Target, a DUF4936 family protein from Betaproteobacteria: MKRNVYIYYRLTGIDSPDAETLKAMQAWLAEHGGVRGRLMRKCDDATTWMEVYEGIADQEAFAAALSDALRRHGIGKEGRHIEWFVENTD

Starting binder, a 117-residue nanobody: EVQLVESGGGLVQTGGSLRLSCTASGSTSSLLPMGWYRQVPGTQYELVAGITLGGSTKYEDSVKGRFTISRDNAKNTLYLQMNSLKPEDTGMYYCAGLDGDTNYHSWGQGTQVTVSS

Predicted complex (target, then binder):
Amino acid sequence: MKRNVYIYYRLTGIDSPDAETLKAMQAWLAEHGGVRGRLMRKCDDATTWMEVYEGIADQEAFAAALSDALRRHGIGKEGRHIEWFVENTD
Amino acid sequence: EVQLVESGGGLVQTGGSLRLSCTASGSTSSLLPMGWYRQVPGTQYELVAGITLGGSTKYEDSVKGRFTISRDNAKNTLYLQMNSLKPEDTGMYYCAGLDGDTNYHSWGQGTQVTVSS
């Protein structure tokens, strides 16, 4: 069963990554990690963003690829809330 | 593990200048992005000036035109030239950079800047 990960955080200042940087990271990750992500903004709070990655076959391999993508794009791990889900087919 | 050591803080009159230095040791990797942060007592930290992974500089609006961030890669040293200092610039100034081993920021100990009226 494929896994999905949802990663949300609050933007706190000028040192927060901008949308361009996050989109570039996701593009690199799609090319090298095989999973195309999306970048979402909370409807009523423009300072809360979510990265969405779905259809992950190997959670461990993807987590390593994401860690590398973050490093390559200068994105720190601080404040990133990570939630793993599977589809509820019951 | 990277270690960051700041220096160059002190007491200065309004309109004066200071140059802060931050020397990195214990890493062969780039520490980009890097920046200078400040904390006024009773407040949260704020980024004053930074250098992005791509080498571009960023400044808080209140310091634009007065402060200049620069880096000497040969010396692994980040600088902050602070001109036309104001009392509201008073605070503890910290150097921080993204640690390539942990992918968390490493912080220096801080250096005090005090601007008298």

Residues are numbered sequentially along each chain, not by an antibody scheme. The site comprised a target loop around Ile14 and Asp15, a helix from Ser67 to His73, and the following loop through Glu78. The binder's CDR3 lay along target Arg71 to Glu78, while its framework residues Tyr37 and Leu47 met Asp15 and Ile14, respectively. All structures and effects on binding described here were predicted by computation, not measured in a laboratory.

## Variant 1: Leu98Phe + Gly100Ser

In CDR3, Leu98 packed against target Gly74, and the Gly100 backbone hydrogen-bonded to Arg71. The variant ranked lower than the starting design. It had no reliable pose, leaving the cause unresolved.

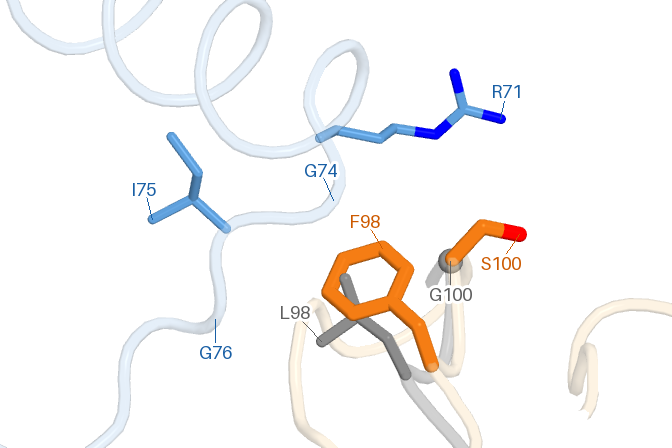
Leu98Phe + Gly100Ser near target Arg71 and Gly74 to Gly76, with old side chains gray, new ones orange and target residues blue. Dashes in these pictures mark polar contacts in a single prediction; only those that persist from model to model count as bonds in the text.

## Variant 2: Tyr59Asp + Tyr104Asp

Tyr59 in CDR2 had no consistent target contact, whereas Tyr104 in CDR3 rested on target Lys77 and Glu78. The calculation disfavored the pair. The binder could not be placed with confidence, so no contacts explained the result.

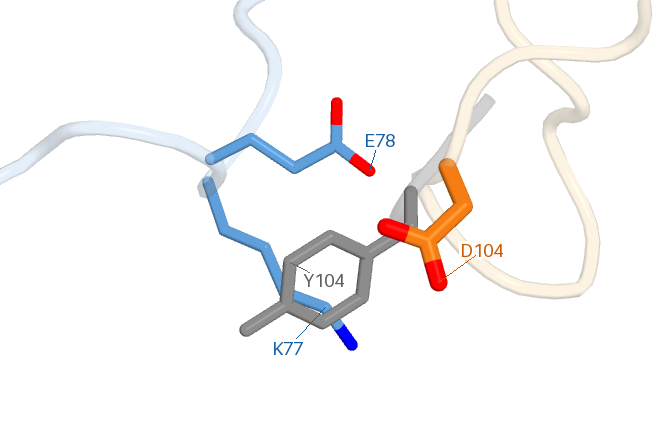
Tyr104Asp beside target Lys77 and Glu78.

## Variant 3: Gly100Leu + Asn103Leu

Gly100 offered only its backbone bond to target Arg71. Asn103 packed against Arg71 and Lys77 and hydrogen-bonded to the backbones of Ile75 and Lys77. The modelled interface improved, and this became the working design.

In a shifted pose, Leu100 kept the backbone bond and added packing on Arg71. Leu103 gave up the Ile75 bond but retained the backbone pairing with Lys77 and contacted Ser67, Leu70, Arg71 and Lys77. Together, the leucines probably buried more nonpolar surface, including the hydrocarbon stems of the target's basic residues.

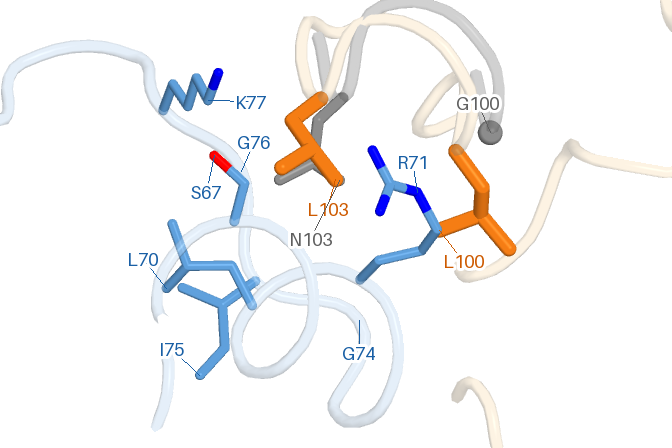
Gly100Leu + Asn103Leu with target Ser67, Leu70, Arg71 and Lys77.

## Variant 4: Leu98Phe + Tyr104Arg

Leu98 now lay across target Gly74, Ile75 and Gly76, with Tyr104 still on Lys77 and Glu78. These changes were predicted to destabilize the complex. The binder adopted a different pose, with Phe98 against target Leu11, Asp18 and Trp49, and Arg104 grazing Asp18. The ring may have fitted the original site poorly, although its effect was not isolated.

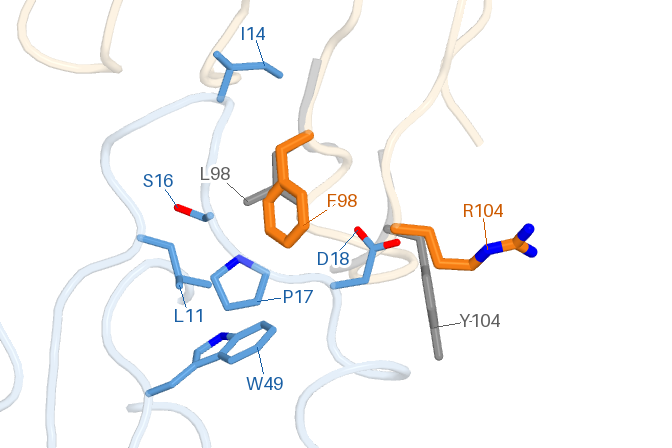
Leu98Phe + Tyr104Arg near target Leu11, Asp18 and Trp49, with the earlier binder superimposed on the new pose.

## Variant 5: His105Lys

His105 in CDR3 packed against target Glu78 and hydrogen-bonded to it through both side chain and backbone. The variant ranked higher and replaced the working design.

Lys105 still packed on Glu78 and formed a salt bridge with target Asp15. As the pose shifted, binder Lys58 in CDR2 gained contact with Ile14 and a hydrogen bond to the Ser16 backbone. Lysine is longer and more reliably charged than histidine, which probably suited a position between two acidic residues.

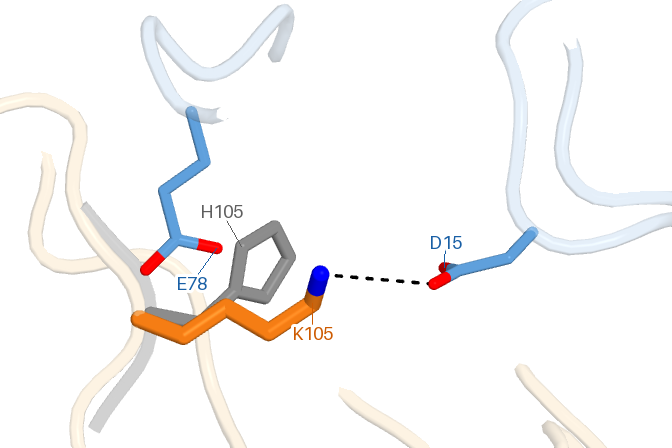
His105Lys with target Asp15 and Glu78.

## Variant 6: Thr102Tyr + Tyr104Ser

Thr102 in CDR3 only brushed target Lys77, while Tyr104 covered Lys77 and Glu78. The modelled interface deteriorated sharply. Tyr102 added no substantial contact, and Ser104 reached only Glu78. Binder Tyr37 also moved its hydrogen bond from target Asp15 to the Ile14 backbone. Lost packing on Lys77 may have contributed to the decline.

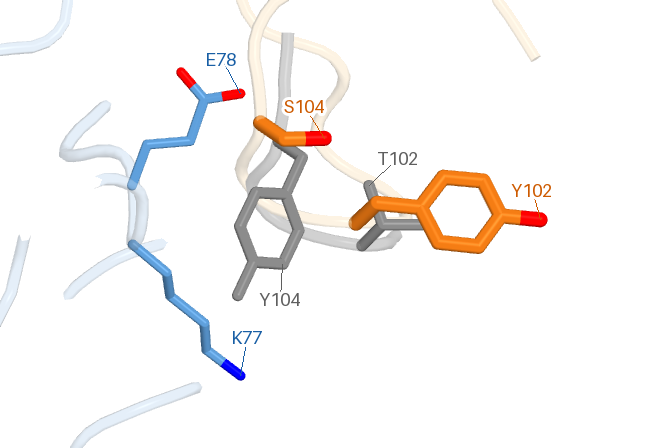
Thr102Tyr + Tyr104Ser beside target Lys77 and Glu78.

## Variant 7: Tyr104Gln

Here the tyrosine lying on target Lys77 and Glu78 was changed alone. The variant ranked lower. Gln104 retained contact with Glu78 but not Lys77, and binder Tyr37 again switched from Asp15 to Ile14. The result suggested that contact between position 104 and Lys77 was useful.

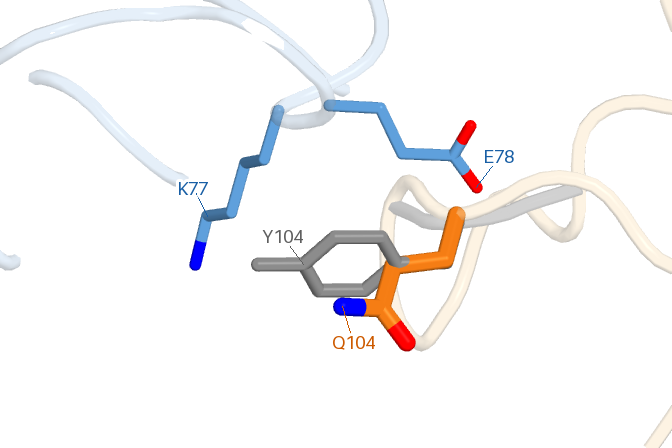
Tyr104Gln beside target Lys77 and Glu78.

## Variant 8: Tyr59Phe + Leu103Ala

Tyr59 lay at the edge of target Ile14, and Leu103 packed against Ser67, Leu70, Arg71 and Lys77. The pair was strongly disfavored by the calculation. Phe59 made no stable contact in the shifted pose. Ala103 kept the backbone bond to Lys77 and touched Gly76, but lost all three helix contacts, presumably because a methyl group could not reach them.

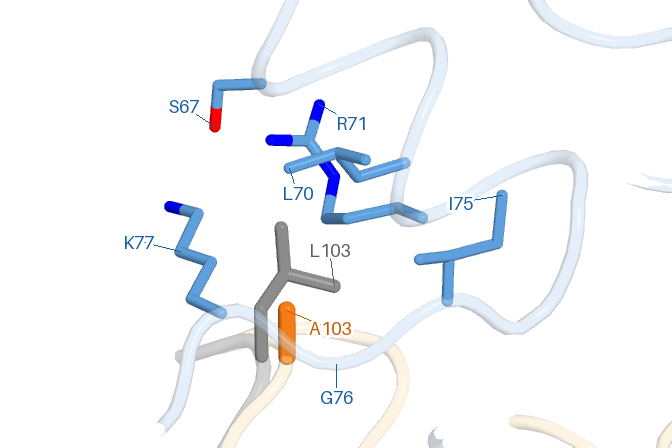
Leu103Ala with target Ser67, Leu70, Arg71, Gly76 and Lys77.

## Variant 9: Tyr104Arg + Lys105Thr

Tyr104 rested on target Lys77 and Glu78, and Lys105 supplied the salt bridge to Asp15. This variant ranked far lower. Arg104 formed a salt bridge with Glu78 but lost contact with Lys77, while Thr105 hydrogen-bonded to Asp15 and Glu78. The new polar contacts apparently did not compensate for the lost packing and the lost charge pairing with Asp15.

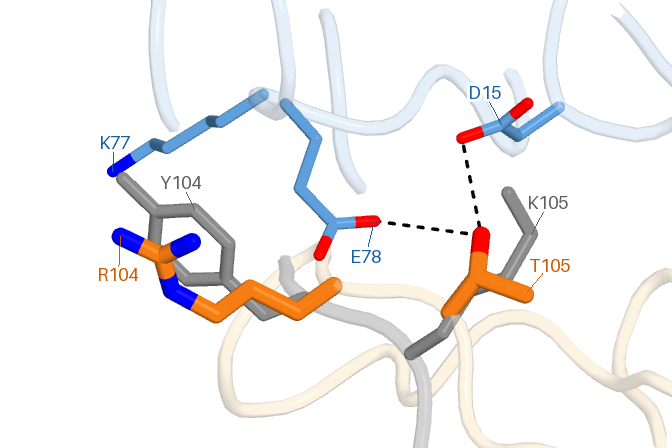
Tyr104Arg + Lys105Thr with target Asp15, Lys77 and Glu78.

## Variant 10: Tyr59Phe + Lys105Thr

Tyr59 had marginal contact with target Ile14, whereas Lys105 engaged Asp15 and Glu78. The changes were predicted to destabilize the complex considerably. No dependable pose emerged, so removal of the positive charge was only a possible explanation.

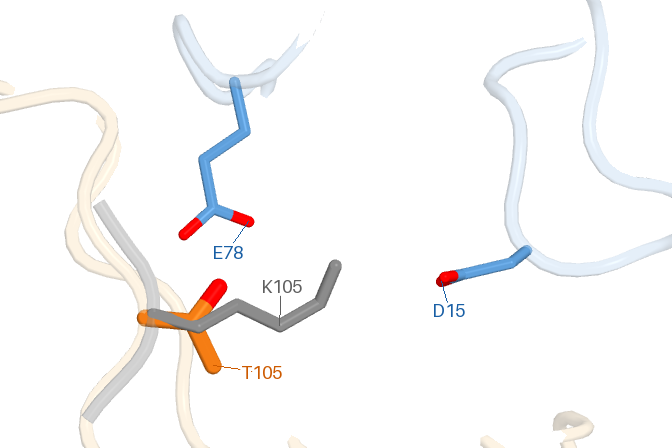
Lys105Thr near target Asp15 and Glu78, with the variant superimposed on the earlier design's pose.

## Variant 11: Leu103Ala

This single change shortened the side chain that spanned target Ser67, Leu70, Arg71 and Lys77. The modelled interface deteriorated markedly. Although the pose was uncertain, alanine alone was enough to cause a large decline, supporting a role for Leu103 as a hydrophobic anchor.

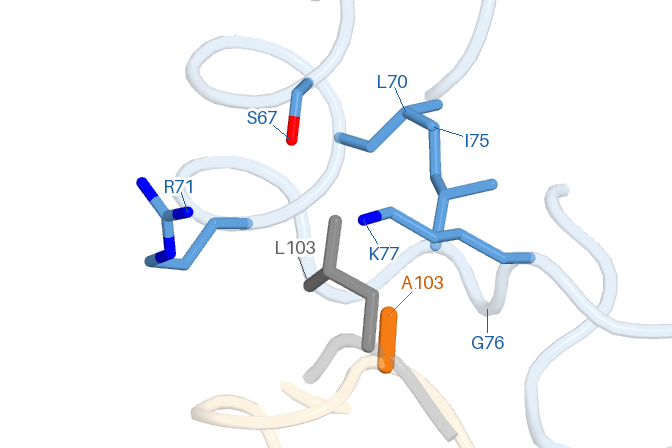
Leu103Ala near target Ser67, Leu70, Arg71 and Lys77.

## Variant 12: Leu103Val + Lys105Arg

Leu103 packed on the target helix and Lys77, and Lys105 paired with Asp15. The calculation strongly disfavored these changes, conservative as they were.

Val103 lost Ser67 but kept the other contacts. Arg105 preserved the salt bridge and added a hydrogen bond to target Thr12. Elsewhere, binder Tyr37 lost its contacts with Asp15, and Lys58 its bond to Ser16. Valine's shorter reach or arginine's bulkier tip may have disturbed the fit.

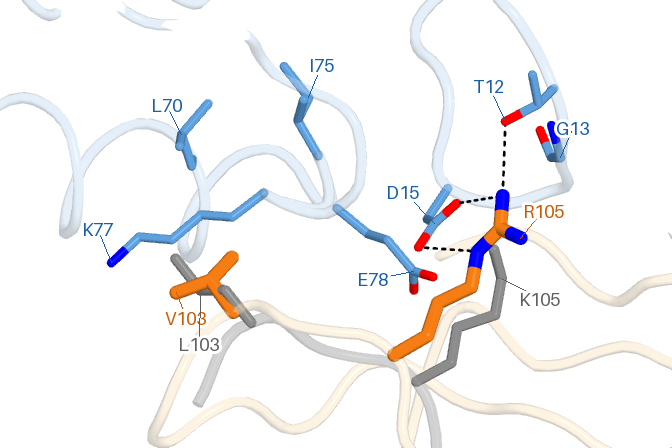
Leu103Val + Lys105Arg with target Thr12, Asp15, Leu70, Lys77 and Glu78.

## Variant 13: Pro33Asp + Leu103Phe

Pro33 in CDR1 contacted target Gly74, while Leu103 sat against the helix and Lys77. The variant ranked far below the working design. The binder docked differently, with Asp33 on target Gly13 and Phe103 packed against Arg41 and Trp49 and backbone-bonded to Ala19. Either the added charge or the larger ring could have been incompatible with the former pose.

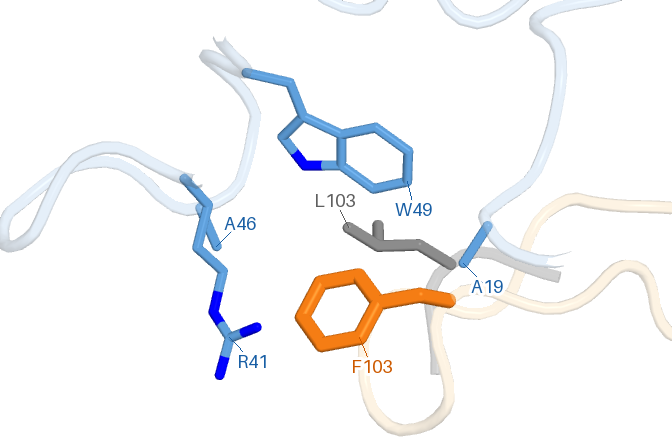
Leu103Phe near target Ala19, Arg41 and Trp49, with the earlier binder superimposed on the new pose.

## Variant 14: Leu53Glu + Asp101Ile

Leu53 in CDR2 packed on target His73 and Gly74, and Asp101 in CDR3 made slight contact with Arg71. A large destabilization of the complex was predicted.

The pose shifted, and Ile101 gained a backbone hydrogen bond to Arg71, but Glu53 only skimmed Arg72, His73 and Gly74. Binder Leu98 lost contact with Ile75, and Tyr104 with Lys77. A carboxylate was plausibly a poor substitute for leucine at the helix end, though the loss of Asp101 may also have mattered.

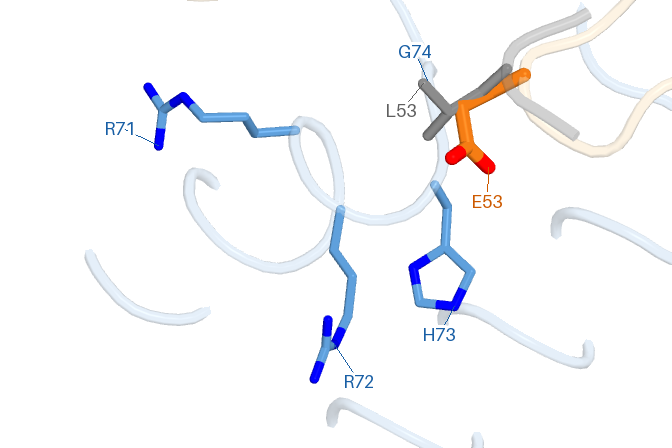
Leu53Glu near target Arg71, Arg72, His73 and Gly74.

## Variant 15: Lys58His + Leu98Trp

Lys58 packed on target Ile14 and hydrogen-bonded to the Ile14 and Ser16 backbones, while Leu98 covered Gly74 to Gly76. The modelled interface deteriorated greatly. With no trustworthy pose, both crowding by tryptophan and the shorter reach of histidine remained possible causes.

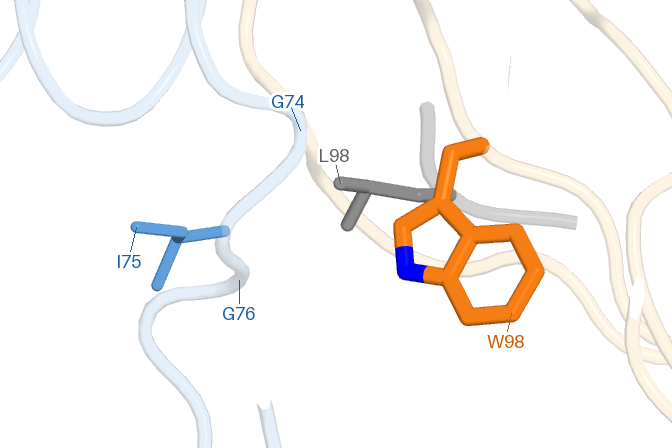
Leu98Trp near target Gly74, Ile75 and Gly76, with the variant superimposed on the earlier design's pose.

## Variant 16: Tyr59Val + Tyr104Glu

Tyr59 scarcely reached target Ile14, and Tyr104 packed on Lys77 and Glu78. The calculation favored this pair, which was carried forward.

Val59 had no persistent contact. Glu104 packed on both Lys77 and Glu78, whereas serine, glutamine and arginine had lost Lys77. Attraction to that lysine may have offset the like charge of nearby Glu78, but neither change was tested alone. Binder Tyr37 moved from Asp15 to Ile14, as it had in several lower-ranked variants, so that move did not explain the gain.

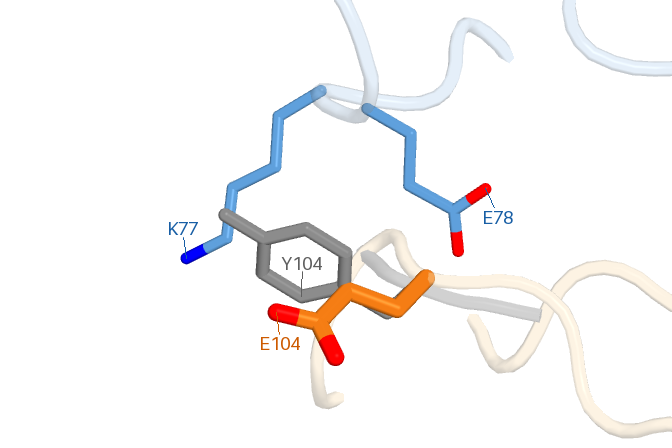
Tyr104Glu beside target Lys77 and Glu78.

## The final design and the target's preferences

Variant 16 was the best design overall. It carried Tyr59Val + Gly100Leu + Asn103Leu + Tyr104Glu + His105Lys, ranked far above the start and had a confidently predicted interface.

Final sequence: EVQLVESGGGLVQTGGSLRLSCTASGSTSSLLPMGWYRQVPGTQYELVAGITLGGSTKVEDSVKGRFTISRDNAKNTLYLQMNSLKPEDTGMYYCAGLDLDTLEKSWGQGTQVTVSS

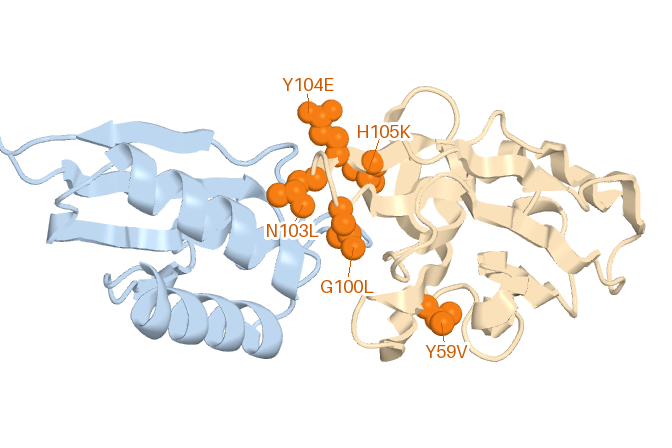
The final complex, with the target pale blue, the binder pale orange and the side chains that differ from the start as orange spheres.

The predictions favored a CDR3 that combined aliphatic packing with backbone hydrogen bonds. Leu103 was the best-supported anchor, packing on target Leu70, Arg71 and Lys77 while pairing with the Lys77 backbone. Leu100 bonded to Arg71, and Leu98 and Leu53 covered the stretch from His73 to Gly76. At position 105, lysine was favored over histidine and ultimately formed salt bridges with both Asp15 and Glu78. Position 104 appeared to need a side chain that stayed against Lys77, as tyrosine did, or glutamate in combination with Val59. Binder Tyr37, Leu47 and Lys58 held the target loop from Gly13 to Ser16.

The clearest changes to avoid, on these predictions, were alanine at 103 and glutamine at 104, each disfavored alone. Aromatic residues at 98, valine or phenylalanine at 103, aspartate, serine or arginine at 104, threonine or arginine at 105, and glutamate at 53 appeared only in disfavored pairs, making the evidence against each less direct.